User: The target is endonuclease YhcR from Bacteroidota, possibly just one domain: MYISVKEQQILKTHLKVAKVVDGDGLIVTNLINKQEEEIRLLGIDAPELRMCGKLDQDERETHIAGQLLMKMGRMAQKFMIEVAPPETSVTIVQEIENLKDAYGRTLAYVILPDGRCLNEIMVTEGFAKPYNRFFCSELPKYQLLSNTAKIKGKRLFSILKNW

The starting nanobody is: QVQLVESGGGLAKPGGSLRLSCVATGTIFKIVSMGWYRQAPGKDRELVAEIFIDGTTDYADSVKGRFTISRDDAKNAVYLQMSDLKSEDTAVYYCNIFEAYRSGLHLLADNYWGQGTRVTVSS

Backbone model:
Amino acid sequence: MYISVKEQQILKTHLKVAKVVDGDGLIVTNLINKQEEEIRLLGIDAPELRMCGKLDQDERETHIAGQLLMKMGRMAQKFMIEVAPPETSVTIVQEIENLKDAYGRTLAYVILPDGRCLNEIMVTEGFAKPYNRFFCSELPKYQLLSNTAKIKGKRLFSILKNW
Amino acid sequence: QVQLVESGGGLAKPGGSLRLSCVATGTIFKIVSMGWYRQAPGKDRELVAEIFIDGTTDYADSVKGRFTISRDDAKNAVYLQMSDLKSEDTAVYYCNIFEAYRSGLHLLADNYWGQGTRVTVSS
Repeated sequence: MYISVKEQQILKTHLKVAKVVDGDGLIVTNLINKQEEEIRLLGIDAPELRMCGKLDQDERETHIAGQLLMKMGRMAQKFMIEVAPPETSVTIVQEIENLKDAYGRTLAYVILPDGRCLNEIMVTEGFAKPYNRFFCSELPKYQLLSNTAKIKGKRLFSILKNW
Repeated sequence: QVQLVESGGGLAKPGGSLRLSCVATGTIFKIVSMGWYRQAPGKDRELVAEIFIDGTTDYADSVKGRFTISRDDAKNAVYLQMSDLKSEDTAVYYCNIFEAYRSGLHLLADNYWGQGTRVTVSS
């Protein structure tokens, strides 16, 4: 008989959105110590907004023009601003195995005041895909949600089914 | 080859209204977005409003609540309803479309621009 052990998590509260960077990144301010922290939304990947190595890689892998990918990234950013505008209070949830990326950004799920997960919303609405390069506990759920959004032709999938 | 024809510019008083129109003609595959940009003398061209194929819109902060963008896909047209006009809205307004098209295995994209229509807001 197998006992499923839930992954260890860290909660951080007393945060508010300072800036939405793109469709998978935002900056929060810690209201206690006043420091800013850049959050990379765990388990999801949105198109890039600007010229960078990641965009060049995306162009090569998908055969989609970088200009189009950046336009799609702008759409994702605008949606995140609509859902989680600056000054929105948030809680972040981190997995012990997934604390920071190679660039020092905090990997987290972002929880909105109404209890919804921003990461999940971005995938459900078709503005982000599962980030399959690294496992996280919500990844299998995001894969199902993304496939549903793709079949329904939601948002970015209305432009292109495979991106 | 895509060509854009703008109309509807002109002179307005503060608080007035204008409606800009832009019609795209030629061989067009998929218009991902249509939009309006503006350029005032001595300033860089800036986004005013953009509407995407899925109906998503984006507005410059300076025009939110005053301007409304819409598109008519049957006519390949985009419109900008400008209300509560201010002197700082004085500029040349340019229609833009962003087209995606296939070439072999690649999905490519191009921007097309109109010649511009002048909007002047003065008392």

Where do they meet?

Reply: At a largely helical site where the target's Leu68, Met75 and Ile159 offer hydrophobic surface beside the basic Lys71, Arg74, Lys78 and Arg155. Numbering is sequential along each chain, without an antibody scheme. All structures and binding effects here are computed and would need experiments to confirm them.

User: What does p.Glu50Gln with p.Arg102Tyr do to the binder? Glu50 forms a salt bridge with target Lys71, and Arg102 grazes Leu160.

Reply: The calculation strongly disfavors this mutant, so the starting design remains the template, the best so far. No reliable binding arrangement emerges. Neutralizing Glu50 may be responsible, but neither change is isolated.

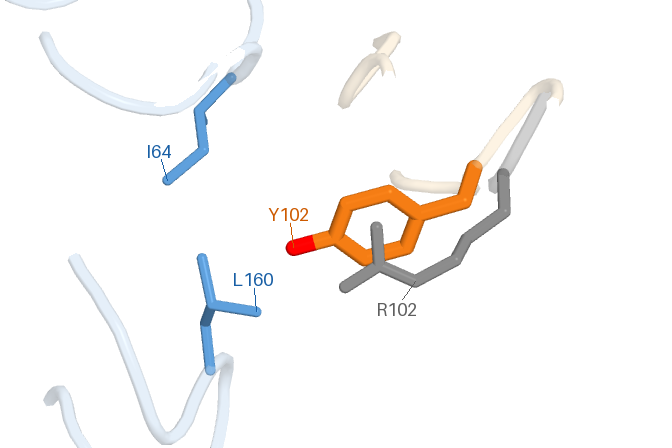
Binder p.Arg102Tyr overlaid on the earlier pose near target Ile64 and Leu160, with the old side chain gray, the new orange and target residues blue. In every panel, a dashed line is a polar contact in that particular model; a bond that most other predictions lack is treated as absent in the text.

User: And p.Phe98Glu with p.Leu107Lys? In CDR3, Phe98 rests against target Gln67, Leu68 and Lys71. Leu107 contacts Ile64, Leu68 and Leu160, with backbone hydrogen bonds to His63 and Ala65.

Reply: These are predicted to be very harmful, and the nanobody cannot be placed with confidence. Burying charges against hydrophobic surface is probably costly.

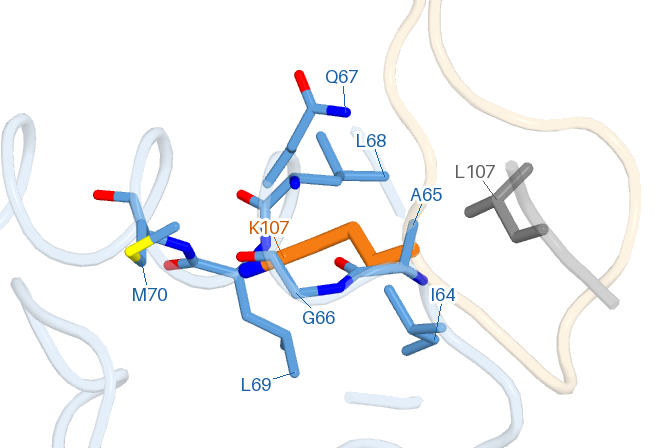
p.Leu107Lys overlaid on the earlier pose near target Ile64, Ala65 and Leu68.

User: How about p.Lys30Gln with p.Glu50Asp? Lys30, in CDR1, hydrogen-bonds to the target's Ile159 backbone, while Glu50 pairs with Lys71.

Reply: The pair is predicted to be harmless but no gain, so the template stays. Gln30 keeps the hydrogen bond and Asp50 the salt bridge, suggesting some latitude when the interaction survives.

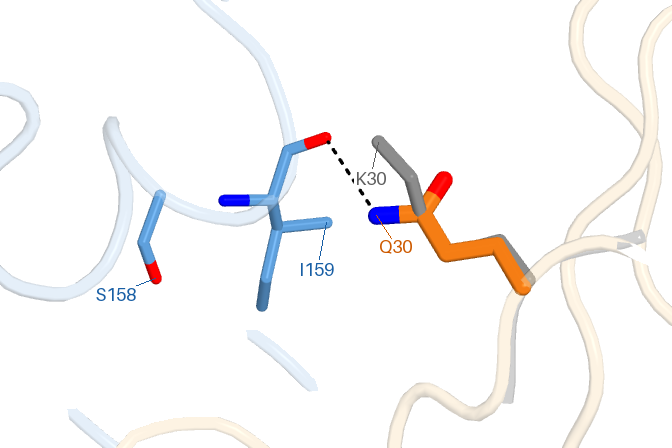
p.Lys30Gln beside target Ser158 and Ile159.

User: What about p.Ile53Phe, p.Phe98Leu and p.Ser103Arg? Ile53, in CDR2, touches target Ile159, Phe98 covers Gln67, Leu68 and Lys71, and Ser103 has no lasting contact.

Reply: The modelled interface improves, making this the template. Phe53 spans Met72, Met75, Arg155 and Ile159, plausibly filling space that isoleucine leaves empty. Leu98 retains only Lys71, and Arg103 stays unengaged. Elsewhere, binder Phe52 gains Arg74, Ala100 gains Leu68, and Lys30 trades its hydrogen bond for packing against Ile159.

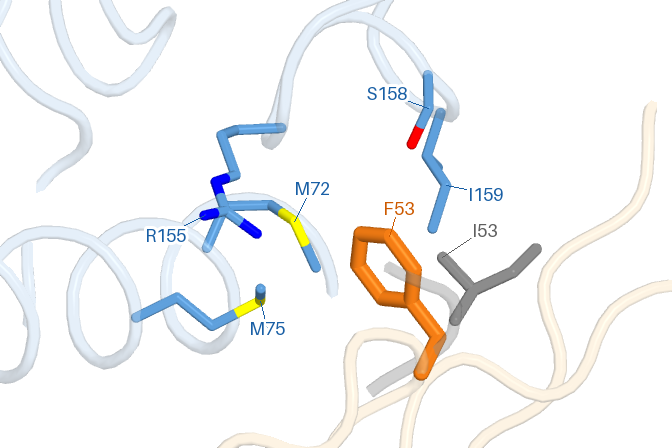
p.Ile53Phe among target Met72, Met75, Arg155 and Ile159.

User: And p.Lys30Leu with p.Thr56Ser? Lys30 now lies against target Ile159, and Thr56 against Lys78.

Reply: This mutant is expected to enhance affinity and becomes the template. Leu30 keeps the Ile159 contact and Ser56 brushes Met75, although the new Phe52 and Ala100 contacts lapse. Leucine may suit a hydrophobic neighbor better than lysine, but either change could contribute.

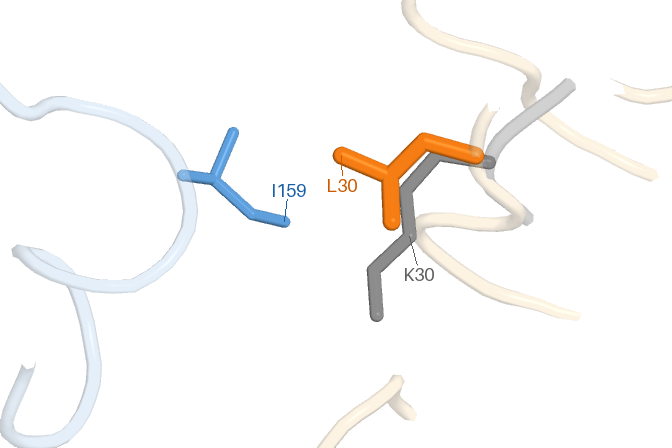
p.Lys30Leu beside target Ile159.

User: What does p.Asp54Ser do? Asp54 touches target Met75 and forms a salt bridge with Arg155.

Reply: It is expected to reduce affinity and is dropped. Ser54 only skims Met75, the bridge disappears, and binder Phe53 also loses Arg155. The acid probably holds that arginine beside the ring.

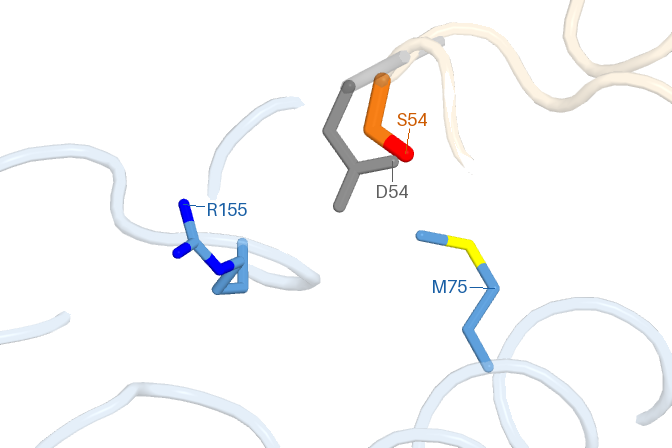
p.Asp54Ser near target Met75 and Arg155.

User: How do p.Phe53Tyr, p.Ser56Asp and p.Leu105Ser fare? Phe53 spans target Met72, Met75, Arg155 and Ile159, Ser56 brushes Met75, and Leu105 grazes His63.

Reply: The modelled interface deteriorates sharply. None of the new residues holds a stable contact, and binder Asp58 stops packing against Lys78. Added polarity near the methionines may unsettle CDR2, though the changes cannot be separated.

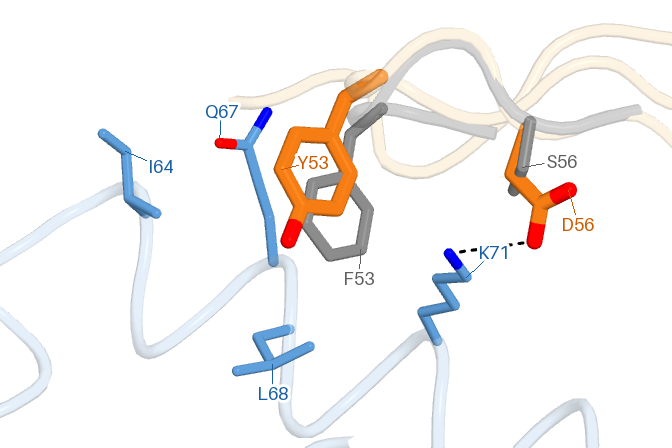
p.Phe53Tyr and p.Ser56Asp, with the old binder overlaid on the new pose, near target Ile64, Gln67, Leu68 and Lys71.

User: What about p.Glu50Gln with p.Leu107His? Glu50 pairs with target Lys71, and Leu107 nestles against Ile64, Leu68 and Ile159, its backbone bonded to His63 and Ala65.

Reply: The prediction is severe harm, with no dependable placement, so the template stands. Losing a charge pair and making a hydrophobic anchor polar could each be to blame.

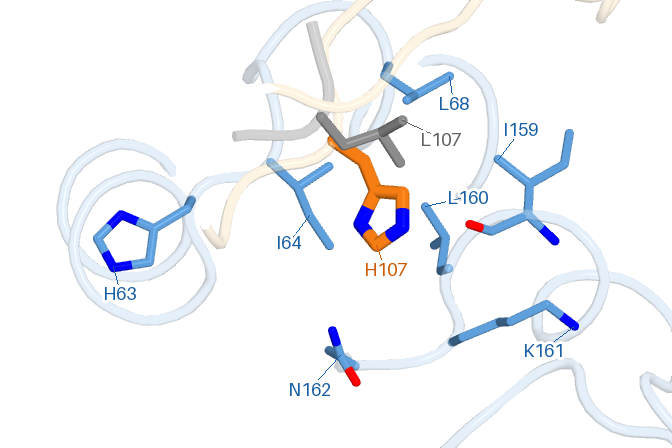
p.Leu107His overlaid on the earlier pose near target His63, Ile64, Leu68 and Ile159.

User: And p.Leu98Phe? Leu98 contacts only target Lys71.

Reply: The calculation favors this reversion, which becomes the template. Phe98 regains Gln67 and Leu68, probably because its ring covers more of the helix. The earlier triple mutant therefore seems to succeed despite Leu98.

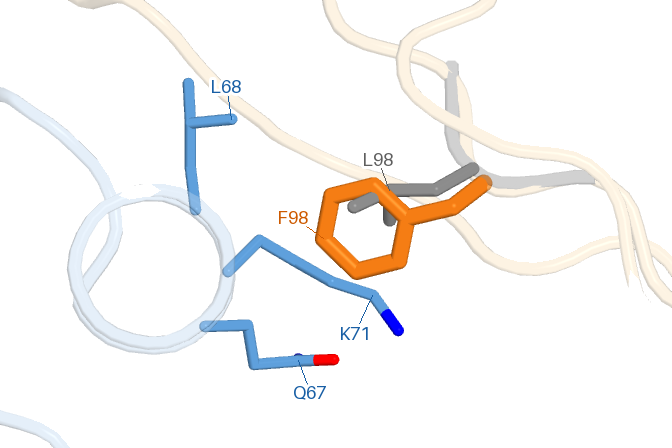
p.Leu98Phe beside target Gln67, Leu68 and Lys71.

User: What happens with p.Leu30Lys and p.Phe53Trp? Both old residues touch target Ile159, and Phe53 also meets Met72, Met75 and Arg155.

Reply: Predicted affinity falls steeply, and neither is kept. Yet Lys30 hydrogen-bonds to the Ser158 backbone, Trp53 to Ser158 and the Arg155 backbone, and binder Asp58 gains a salt bridge with Lys78. Trp53 reaches Leu156 but loses Met72, while binder Phe52 loses Lys78. The larger ring may fit poorly, though the contacts alone do not explain the drop.

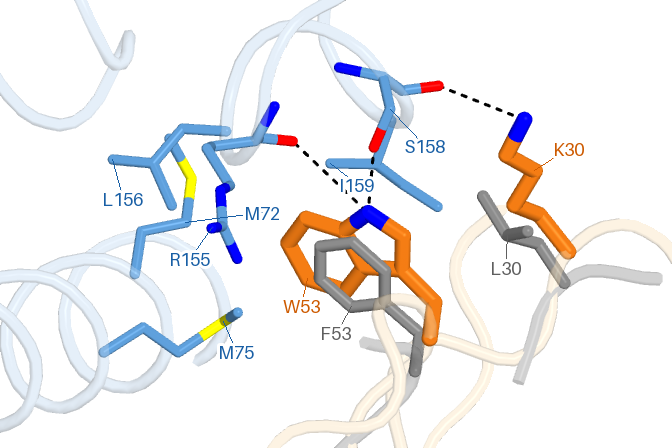
p.Phe53Trp and p.Leu30Lys near target Met72, Met75, Arg155, Ser158 and Ile159.

User: How about p.Phe29Tyr, p.Leu105Gly and p.Asn111Glu? Phe29 has no persistent contact, while Leu105 and Asn111 lightly touch target His63 and Gln67, respectively.

Reply: The modelled interface is about as good as before, and the template is retained. Gly105 still grazes His63, while Tyr29 and Glu111 engage nothing steadily. These positions appear peripheral.

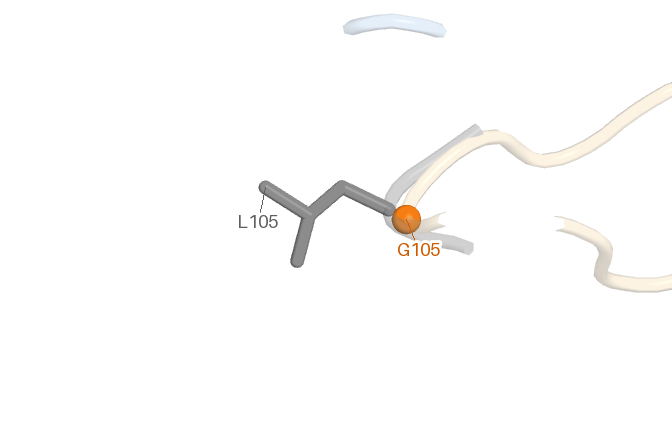
p.Leu105Gly, with no target residue close enough to draw.

User: And p.Asn111Glu alone, where Asn111 brushes target Gln67?

Reply: It is predicted to be harmless, without earning a place in the template. The faint contact vanishes, so it probably contributes little.

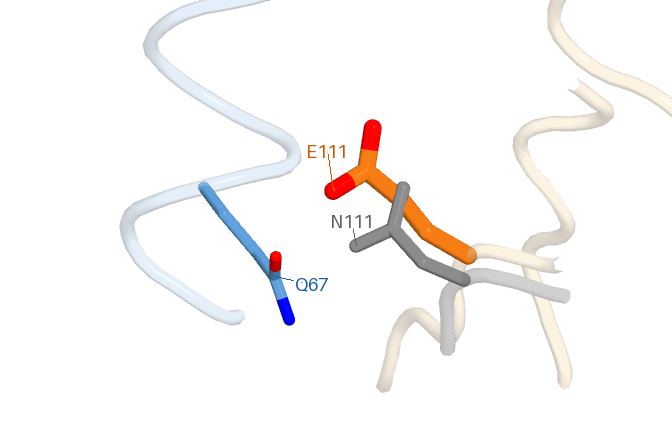
p.Asn111Glu near target Gln67.

User: What about p.Leu30Ile with p.Ser33Glu? Leu30 leans on target Ile159, and Ser33 just reaches Lys71.

Reply: This mutant is disfavored by the calculation and set aside. Ile30 keeps Ile159 and Glu33 adds a salt bridge with Lys71, but binder Asp58 loses its packing with Lys78. Perhaps a second acid crowds Glu50, or isoleucine fits less well.

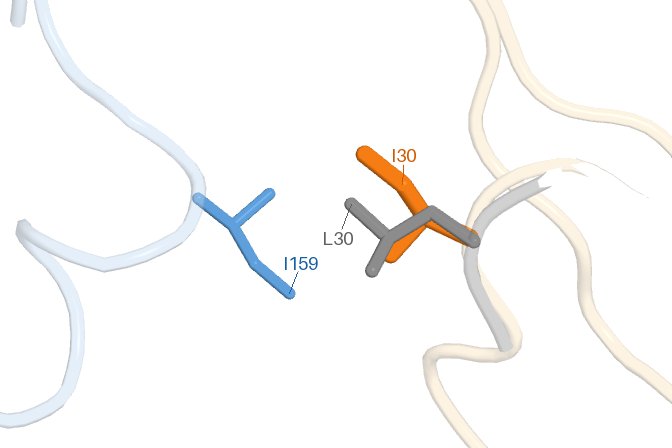
p.Leu30Ile beside target Ile159.

User: How do p.Phe52Leu, p.Phe53Tyr and p.Asp54Phe fare? Phe52 covers target Lys71, Met75 and Lys78, Phe53 fills the Met72–Ile159 patch, and Asp54 pairs with Arg155.

Reply: They are expected to reduce affinity greatly. Leu52 keeps only Met75, Tyr53 loses Met72 while hydrogen-bonding to Ser158 and the Arg155 backbone, and Phe54 touches Phe127 and Arg155 without a salt bridge. Binder Val32 also loses Leu68. The new contacts apparently cannot repay those losses.

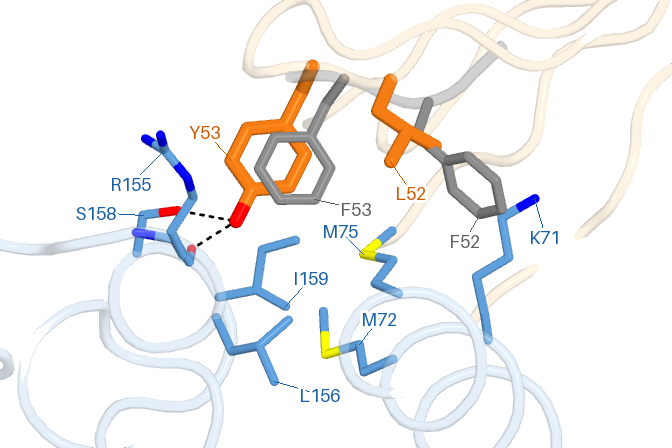
p.Phe53Tyr and p.Phe52Leu near target Lys71, Met72, Met75, Arg155 and Ile159.

User: And p.Phe53Leu? Phe53 contacts target Met72, Met75, Arg155 and Ile159.

Reply: The modelled interface deteriorates markedly, so Phe53 stays. Leu53 reaches only Ile159, which binder Leu107 no longer touches. Hydrophobicity alone seems insufficient without the ring's size and shape.

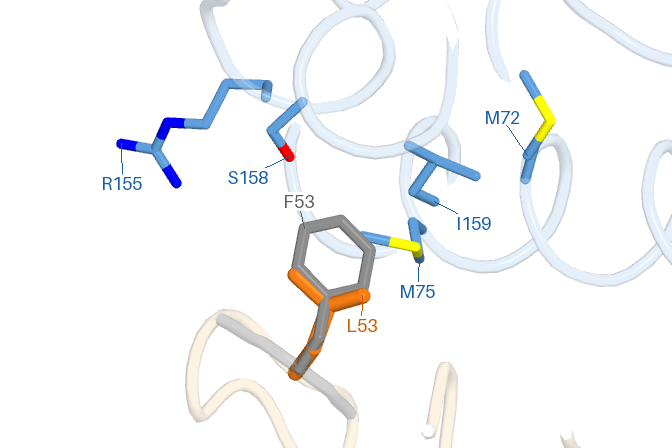
p.Phe53Leu among target Met72, Met75, Arg155 and Ile159.

User: Which design is best overall?

Reply: The template carrying p.Lys30Leu, p.Ile53Phe, p.Thr56Ser and p.Ser103Arg. The calculation favors it far above the start, with moderate confidence in its interface. Its sequence is: QVQLVESGGGLAKPGGSLRLSCVATGTIFLIVSMGWYRQAPGKDRELVAEIFFDGSTDYADSVKGRFTISRDDAKNAVYLQMSDLKSEDTAVYYCNIFEAYRRGLHLLADNYWGQGTRVTVSS

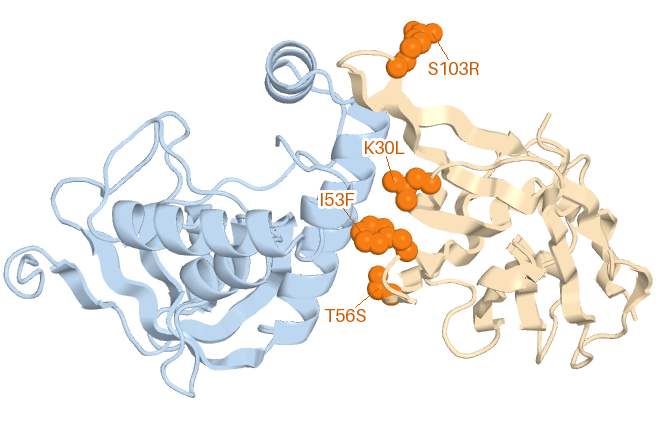
The final complex, with the target pale blue, the binder pale orange and side chains differing from the start as orange spheres.

User: What does this target want from a binder?

Reply: The predictions favor hydrophobic packing flanked by acids. The clearest preferences are Phe53 against target Met72, Met75 and Ile159, Phe98 across Gln67, Leu68 and Lys71, and Asp54 paired with Arg155. With less direct evidence, they support an acid at binder position 50 for Lys71, Phe52 over Met75, Leu30 beside Ile159, and Leu107 against Ile64 and Leu68. Asp58 pairs with Arg74 but is never varied, while positions 29, 105 and 111 look tolerant.

They argue against shrinking Phe53 or Phe98 to leucine and against removing the Asp54 charge. Mutants with tyrosine or tryptophan at 53, glutamine at 50, or polar residues at 107 also fare badly, though always alongside other changes. Extra hydrogen bonds or salt bridges bring no predicted gain here when existing packing is lost.